Q: The target is a DUF4844 domain-containing protein from Spirosoma.

Target sequence: MNKPKLTPEAQLARLTFYRNHEKFPNPDWENRELPVPDEPQREKMNKAVNDFIDFLIVLIERGDTEPEEFKENIQAYVDNWDVLHYDTDEIDFIIDVECAVMRVVGVDCSELAL

Starting nanobody: QVQLQESGGGLVQAGDSLRLSCTTSGSDFIILPSGWFRQAPGEEREFGASIASNGSTTYADSVKGRFTISRDNAKNTVYLQMNSLKAEDTAVYYCAAYVRPRTPGARSYLYWGQGTQVTVSS

A model of the two together, with the target as the first chain:
């Protein structure tokens, strides 16, 4: 069952909040028994998610906001992501955050191949 | 289960060319971005080249202009054409591929080949 879709204005506000806040806090790494990322690694990972957020913002600003259209556009985006720039742990963390971000626009990760 | 198989490595002279191939085998998958990394003796593995599913390519500065990555999706194969080889290109070359099962909701994984030796003599 899909939850009610946020208005475009609410979507933009929530996406902007994600964009401007830390997405990979140290406890998440420590809980997986992984070394805490240094600043360059953290910046790289935040940029990856922020690029995805910026992609979603463009779709919203163009009016391309139907859930099926979001889903199709997101699938194409992740299919073309330069994922080989990241190690397996980084990929897992980035995908987890992108899944949370997708919920803002009404897309459930379980409906995608990620 | 998914397997990556490299081929085409060998011993060549400086200035020569080689073409490496990486074929992904298994069933019910889609190959997403693929790439080549290399590891010289005593060094860490370093990025060489990548190609996204849409054909977009990225190269390390050390190989730009000499190496070309390409793919044949019908054969599940990624190629690395290496021209104007230098002694510093001597390394084990590894392919990597981000592979998606066709099953909706399934997670993709990064797979690595076992490596192929390229030796460039002066």
């Amino acid at each position: 069952m899909n939850k009610p879709k946020l208005t475009p204005e609410a979507q933009l506000a929530r996406l902007t909040f994600y964009r401007n806040h830390e997405k990979f806090p140290n406890p998440d790494w420590e809980n997986r028994e992984l070394p805490v990322p240094d600043e360059p690694q953290r910046e790289k990972m935040n940029k990856a998610v922020n690029d995805f957020i910026d992609f979603l913002i463009v779709l919203i600003e163009r009016g391309d906001t139907e859930p099926e259209e979001f889903k199709e556009n997101i699938q194409a985006y992740v299919d073309n992501w330069d994922v080989l720039h990241y190690d397996t742990d980084e990929i897992d963390f980035i995908i987890d955050v992108e899944c949370a971000v997708m919920r803002v626009v009404g897309v459930d990760c379980s409906e995608l191949a990620l | 289960q998914v397997q990556l198989q490299e081929s085409g490595g060998g011993l060549v002279q400086a200035g020569d060319s080689l073409r490496l191939s990486c074929t992904t085998s298994g069933s019910d998958f889609i190959i997403l971005p693929s790439g080549w990394f290399r590891q010289a003796p005593g060094e860490e593995r370093e990025f060489g080249a990548s190609i996204a599913s849409n054909g977009s390519t990225t190269y390390a500065d050390s190989v730009k202009g000499r190496f070309t990555i390409s793919r044949d999706n019908a054969k599940n194969t990624v190629y690395l054409q290496m021209n104007s080889l230098k002694a510093e290109d001597t390394a084990v070359y590894y392919c990597a591929a981000y592979v998606r099962p066709r099953t909706p909701g399934a997670r993709s994984y990064l797979y690595w080949g076992q490596g192929t030796q390229v030796t460039v003599s002066s």

A: All structures and binding effects here come from computation rather than measurement.

Q: With residues numbered sequentially along each chain, what does Y98→L do in the nanobody's CDR3?

A: Predicted affinity is lower. Y98 rests against target V83 and I91, and with leucine the complex cannot be modelled reliably. The smaller side chain probably covers this hydrophobic patch less well than the ring.

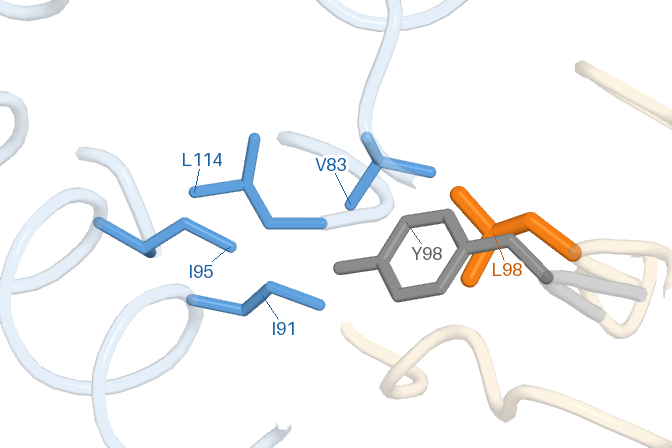
Y98→L near target V83, I91, I95 and L114, with the old side chain gray, the new one orange and the target's residues blue. Each close-up shows one of several predicted models, with close polar atoms joined by dashes; only those that persist from model to model count as bonds in the text.

Q: What about S50→L/R100→V?

A: This mutant has lower predicted affinity and no dependable binding mode. In the parent, S50 of CDR2 hydrogen-bonds to target D82, while R100 of CDR3 forms a salt bridge with target D79 and leans on A113. Neither nonpolar replacement can pair with an aspartate, so either could be responsible.

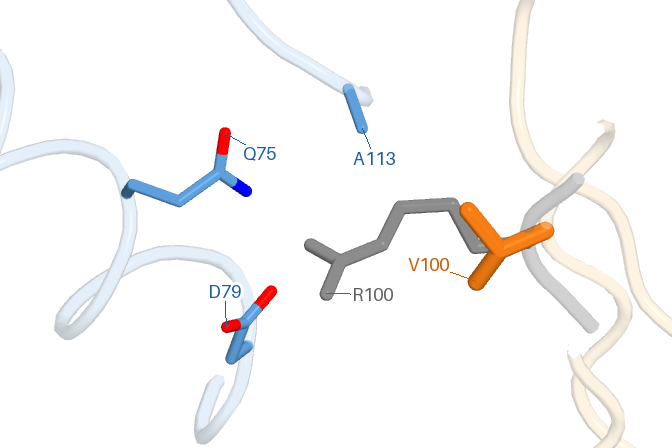
R100→V near target Q75, D79 and A113, with the mutant laid onto the parent's pose.

Q: And L32→V/R100→S?

A: Predicted affinity falls, and the nanobody's placement is uncertain. L32, in CDR1, lies against target D79, the partner of R100. Valine shortens one side chain and serine removes the other's charge, which may leave that helical aspartate poorly engaged.

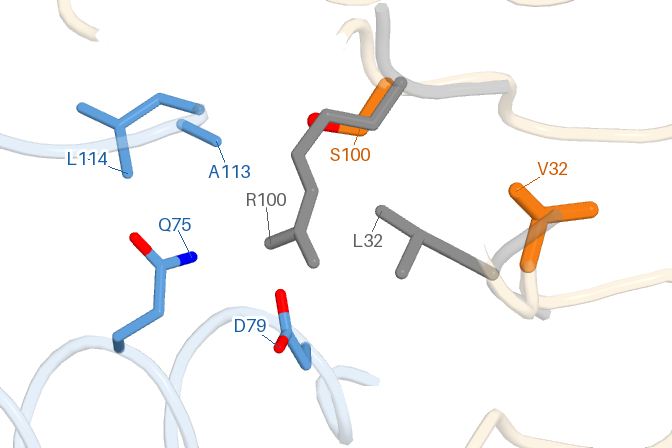
L32→V/R100→S near target Q75, D79, A113 and L114.

Q: How does L32→H/R100→F fare?

A: It comes out lower in predicted affinity, without a trustworthy model of the complex. Phenylalanine has bulk but cannot form arginine's salt bridge with target D79, and a mostly neutral histidine is unlikely to make up for it.

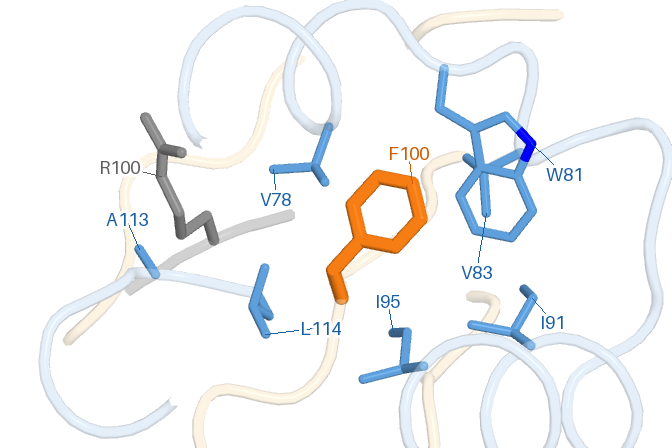
R100→F near target V78, W81, V83 and L114, with the mutant laid onto the parent's pose.

Q: What happens with S50→Y/N54→A, both in CDR2?

A: Predicted affinity is lower than the parent's. S50 hydrogen-bonds to target D82, and N54 lies against target N80, bonding to it through its own backbone. Tyrosine may crowd the first site and alanine offer too little at the second, but the mutant's structure is too uncertain to tell.

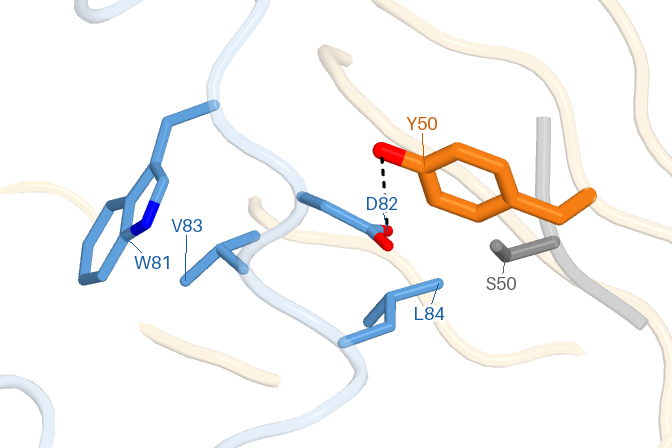
S50→Y near target W81, D82, V83 and L84.

Q: What does S53→L do in the same loop?

A: Predicted affinity is higher. Serine hydrogen-bonds to target N80 and the backbone of D79, whereas leucine simply packs against D79. Exposed hydrogen bonds often earn little because water competes for them, so covering the helix surface may be worth more. This mutant becomes the parent.

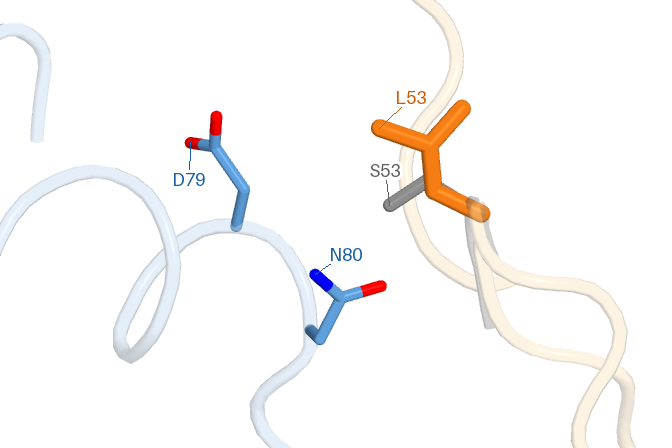
S53→L near target D79 and N80.

Q: How about P33→A/Y98→A?

A: Predicted affinity is much lower, and no reliable complex emerges. P33, in CDR1, sits against target V83 and L84, and Y98 against V83 and I91. Trimming both probably strips away much of the hydrophobic contact around target V83.

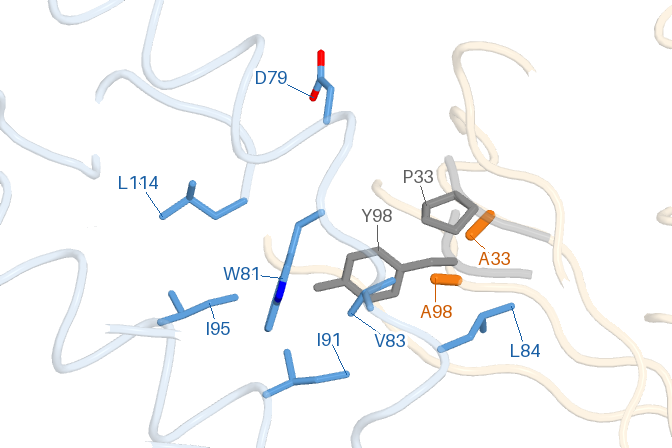
P33→A/Y98→A near target V83, L84, I91 and I95.

Q: What comes of P33→I/Y109→K?

A: The mutant has much higher predicted affinity. Where proline meets target V83 and L84, isoleucine packs against D82 and L84. Position 109, in CDR3, has no lasting target contact with either residue. Elsewhere, binder N54 gains a hydrogen bond to target N80, and binder R107 moves its salt bridge from target D92 to D96 and settles against L114.

Isoleucine may fit the target loop better, and lysine may suit this acidic target from a distance, but their shares cannot be separated. Both replacements carry forward.

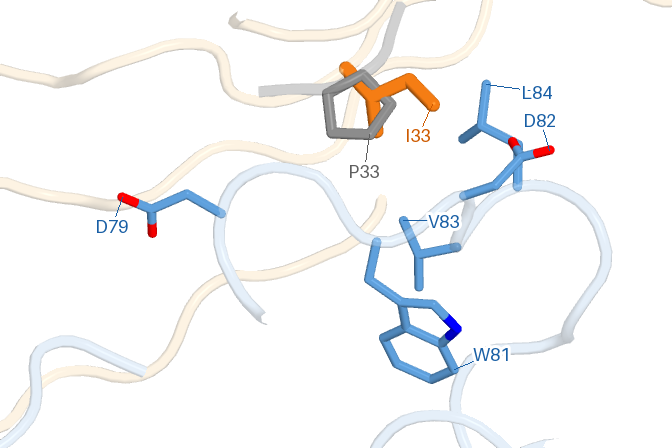
P33→I near target W81, D82, V83 and L84.

Q: And D28→T/I30→S, in CDR1?

A: Predicted affinity rises, so this is the new parent. Neither position touches the target steadily, before or after. Binder R107, however, regains its salt bridge with target D92, bonds to that residue's backbone and packs against I95, while binder N54 loses a hydrogen bond to N80. Removing a negative charge might help near an acidic target, but no direct contact explains the gain.

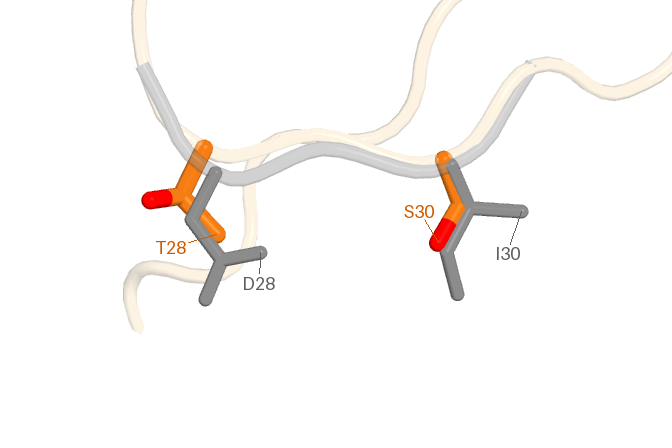
D28→T/I30→S, with no target residue close enough to be drawn.

Q: What does L32→Y/R107→Q do?

A: It leaves predicted affinity much lower. Tyrosine packs against target D79, which leucine now only grazes. R107, in CDR3, pairs with target D92 and D96 and lies along I95 and L114, whereas glutamine holds no steady contact. Binder S108 also loses its backbone bond to target L114, and binder L110 leaves I91. Losing the arginine is the likelier cause, though it is not isolated.

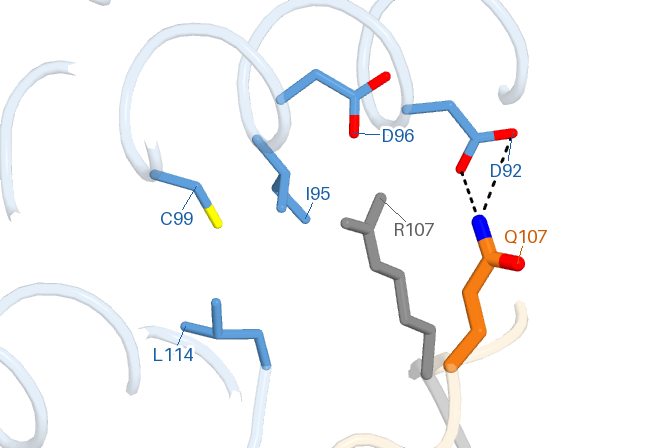
R107→Q near target D92, I95, D96 and L114.

Q: What is the result of L32→I/I33→T?

A: Predicted affinity drops sharply. I32 makes fuller contact with target D79, while T33 sits against V83 and L84 instead of D82 and L84. In CDR3, R107 loses its bond to the backbone of target D92, and L110 comes away from I91. The smaller, more polar threonine may seat the nanobody differently, although I32 could contribute.

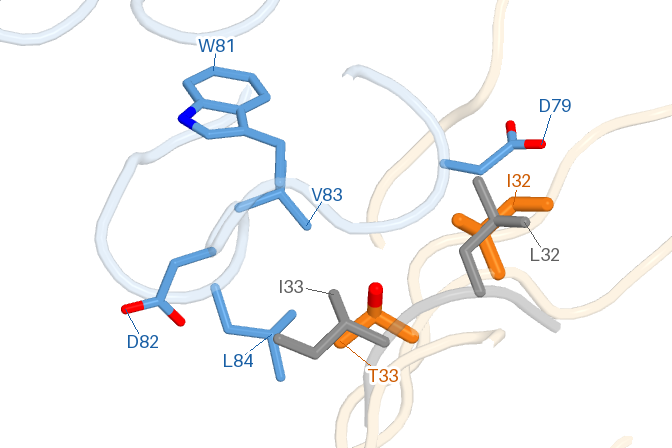
L32→I/I33→T near target D79, D82, V83 and L84.

Q: How does I33→P/S108→R compare with the parent?

A: Its predicted affinity is far lower, and how it would bind is unclear. Proline undoes the isoleucine that packs against target D82 and L84. S108, in CDR3, hydrogen-bonds to the backbone of target L114, the last residue of the chain shown, and a long arginine may not fit there.

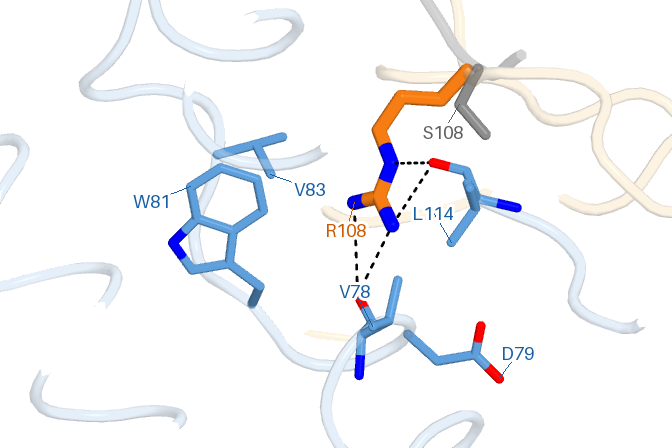
S108→R near target V78, D79, W81 and L114.

Q: What about I33→A/L110→I?

A: Here predicted affinity is lower. Alanine still reaches target L84 but no longer D82. In CDR3, I110 keeps leucine's contact with target I91 and adds L84. That addition may be too little to offset the shorter side chain at 33.

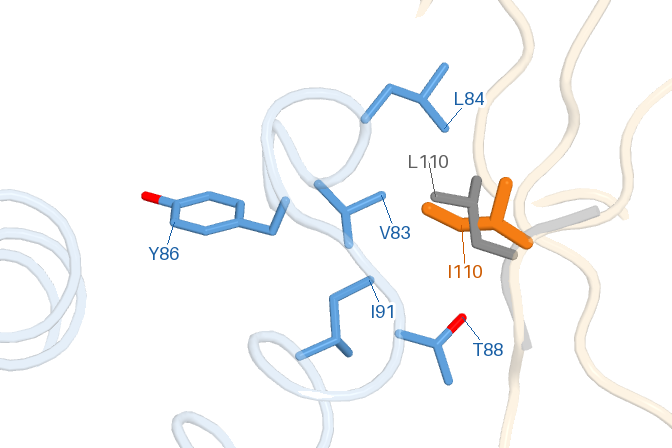
L110→I near target V83, L84, Y86 and I91.

Q: And I33→Y by itself?

A: Predicted affinity is much lower. Tyrosine keeps the contacts with target D82 and L84 and also reaches W81, but binder R107 loses its salt bridge with target D92. The ring may be too large to sit here without shifting the rest of the interface, so touching more residues need not mean a better fit.

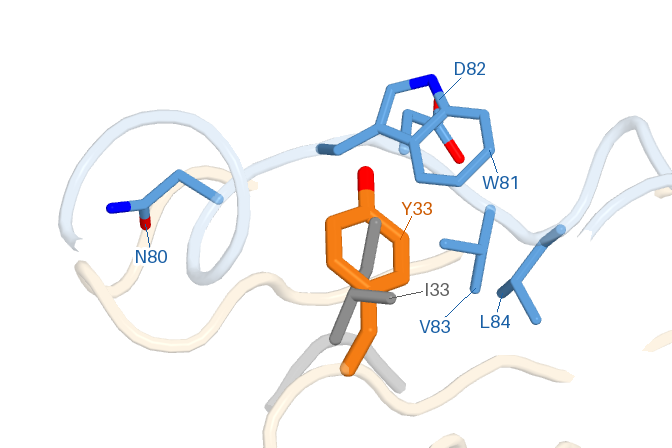
I33→Y near target W81, D82, V83 and L84.

Q: What happens with L32→F/R100→K?

A: The mutant is far lower in predicted affinity and has no well-defined complex. L32 only brushes target D79, while R100 pairs with it and both packs against A113 and bonds to its backbone. Lysine keeps the charge but lacks arginine's broad hydrogen-bonding group, and phenylalanine adds bulk nearby. Either could matter.

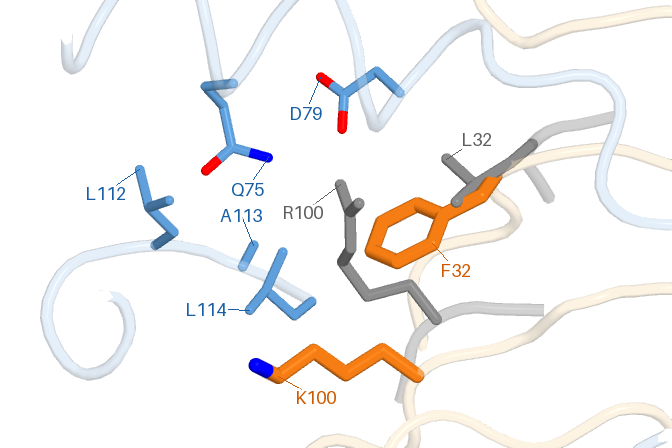
L32→F/R100→K near target Q75, D79, A113 and L114.

Q: How does Y98→E/R107→G turn out?

A: Predicted affinity falls steeply, with no credible placement on the target. Glutamate brings a charge to the position facing hydrophobic target V83 and I91, and glycine removes the side chain that pairs with D92 and D96. Both plausibly hurt.

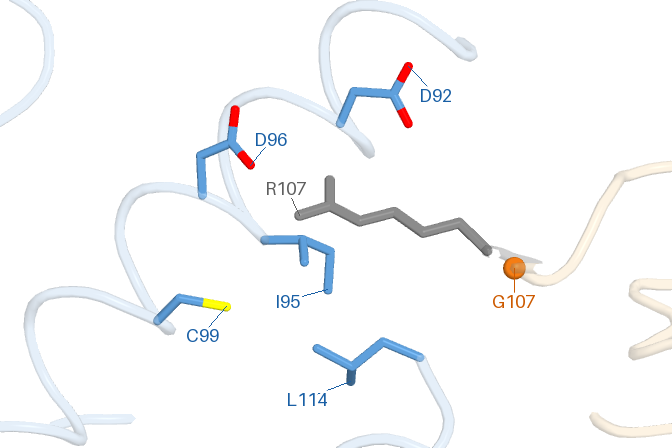
R107→G near target D92, I95, D96 and L114.

Q: What about Y98→W/R107→K?

A: Predicted affinity is much lower. Tryptophan retains tyrosine's contacts with target V83 and I91, but lysine makes neither of arginine's salt bridges and only skims L114. Binder I33 gains contact with target N80 and W81, and binder S50 bonds to D82, while binder L110 loses I91. Positive charge alone seems insufficient at 107, though the larger ring at 98 may share the blame.

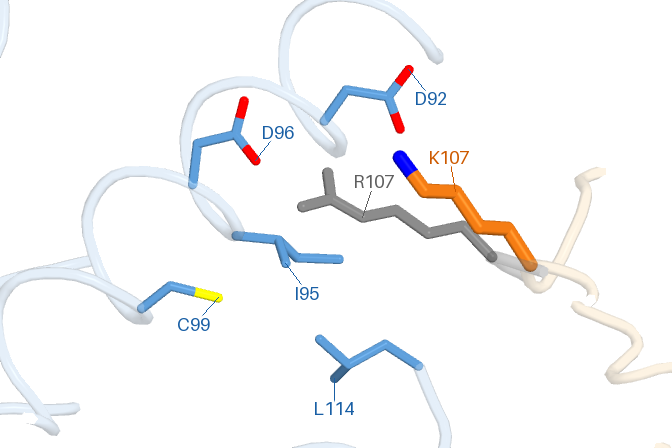
R107→K near target D92, I95, D96 and L114.

Q: What does S50→D/R100→K do?

A: It gives much lower predicted affinity. S50 only lightly touches target D82 and L84 in this parent, and aspartate places a negative charge close to D82, probably repelling it. K100 keeps the salt bridge with target D79 and the packing on A113, but not the bond to A113's backbone. Binder T58 gains a hydrogen bond to target D82, while binder R107 lets go of D92 and L110 of I91.

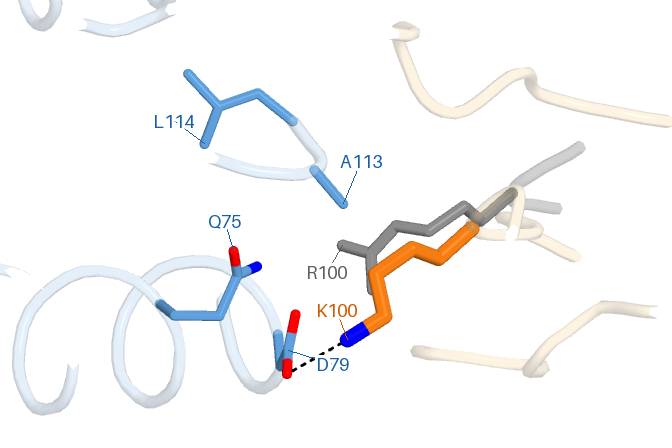
R100→K near target Q75, D79, A113 and L114.

Q: And I33→N/S108→W?

A: Predicted affinity is far below the parent's. Asparagine bonds to the backbone of target W81 and packs against V83 and L84, giving up D82. Tryptophan keeps the backbone-to-backbone bond with target L114 and packs against V78, D79 and L114, but loses serine's other bond to L114. Binder S50 gains a bond to target D82, while binder R107 loses its bond to D92's backbone and L110 leaves I91. The new contacts may come at the cost of the parent's overall fit.

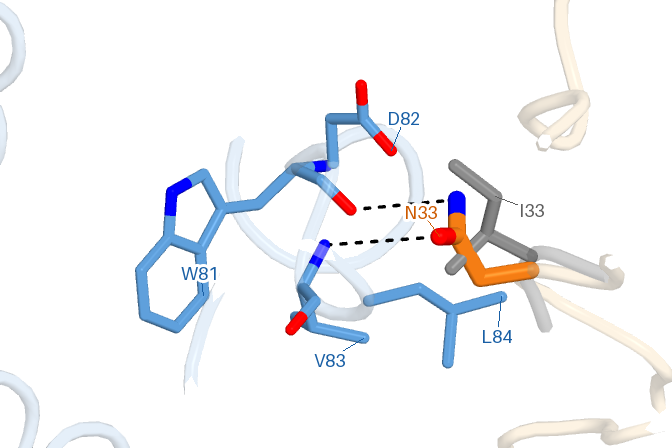
I33→N near target W81, D82, V83 and L84.

Q: Which design is best overall?

A: The one carrying D28→T/I30→S/P33→I/S53→L/Y109→K. Its predicted affinity is much higher than the starting nanobody's, and its interface is modelled with confidence.

Final sequence: QVQLQESGGGLVQAGDSLRLSCTTSGSTFSILISGWFRQAPGEEREFGASIALNGSTTYADSVKGRFTISRDNAKNTVYLQMNSLKAEDTAVYYCAAYVRPRTPGARSKLYWGQGTQVTVSS

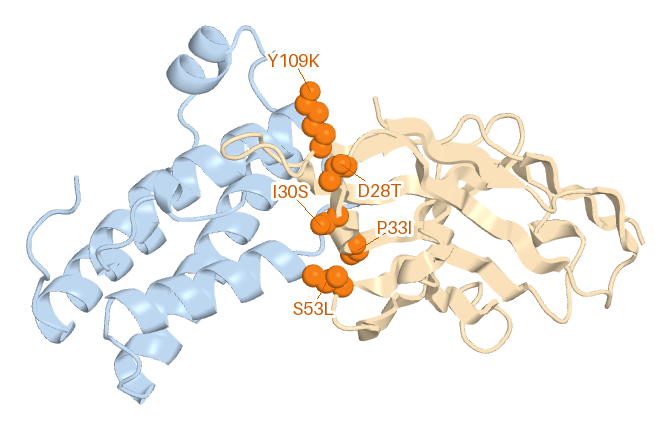
The whole final complex, with the target pale blue, the nanobody pale orange and the side chains that differ from the start as orange spheres.

Q: What does this target want from a binder?

A: The predictions favor hydrophobic side chains of the proper size against the target's D82–H85 loop and nearby I91. Binder I33 packs against target D82 and L84, Y98 against V83 and I91, and L110 against I91, while framework F37 and F47 meet target L84 and H85. Binder L53 covers target D79, with N54 beside it bonding to N80.

They also favor arginines facing the target's helical aspartates: R100 for D79 and R107 for D92 and D96, each also reaching the end of the target chain, where the small binder S108 bonds to L114's backbone. Every mutant that replaces either arginine has lower predicted affinity, even with lysine, although each carries a second replacement.

The clearest things to avoid are tyrosine at binder position 33 and leucine at 98, each unfavorable alone. The paired replacements also argue against small or polar residues at 33, bulk at 50 or 108, and negative charge facing target D82 or the V83 and I91 patch.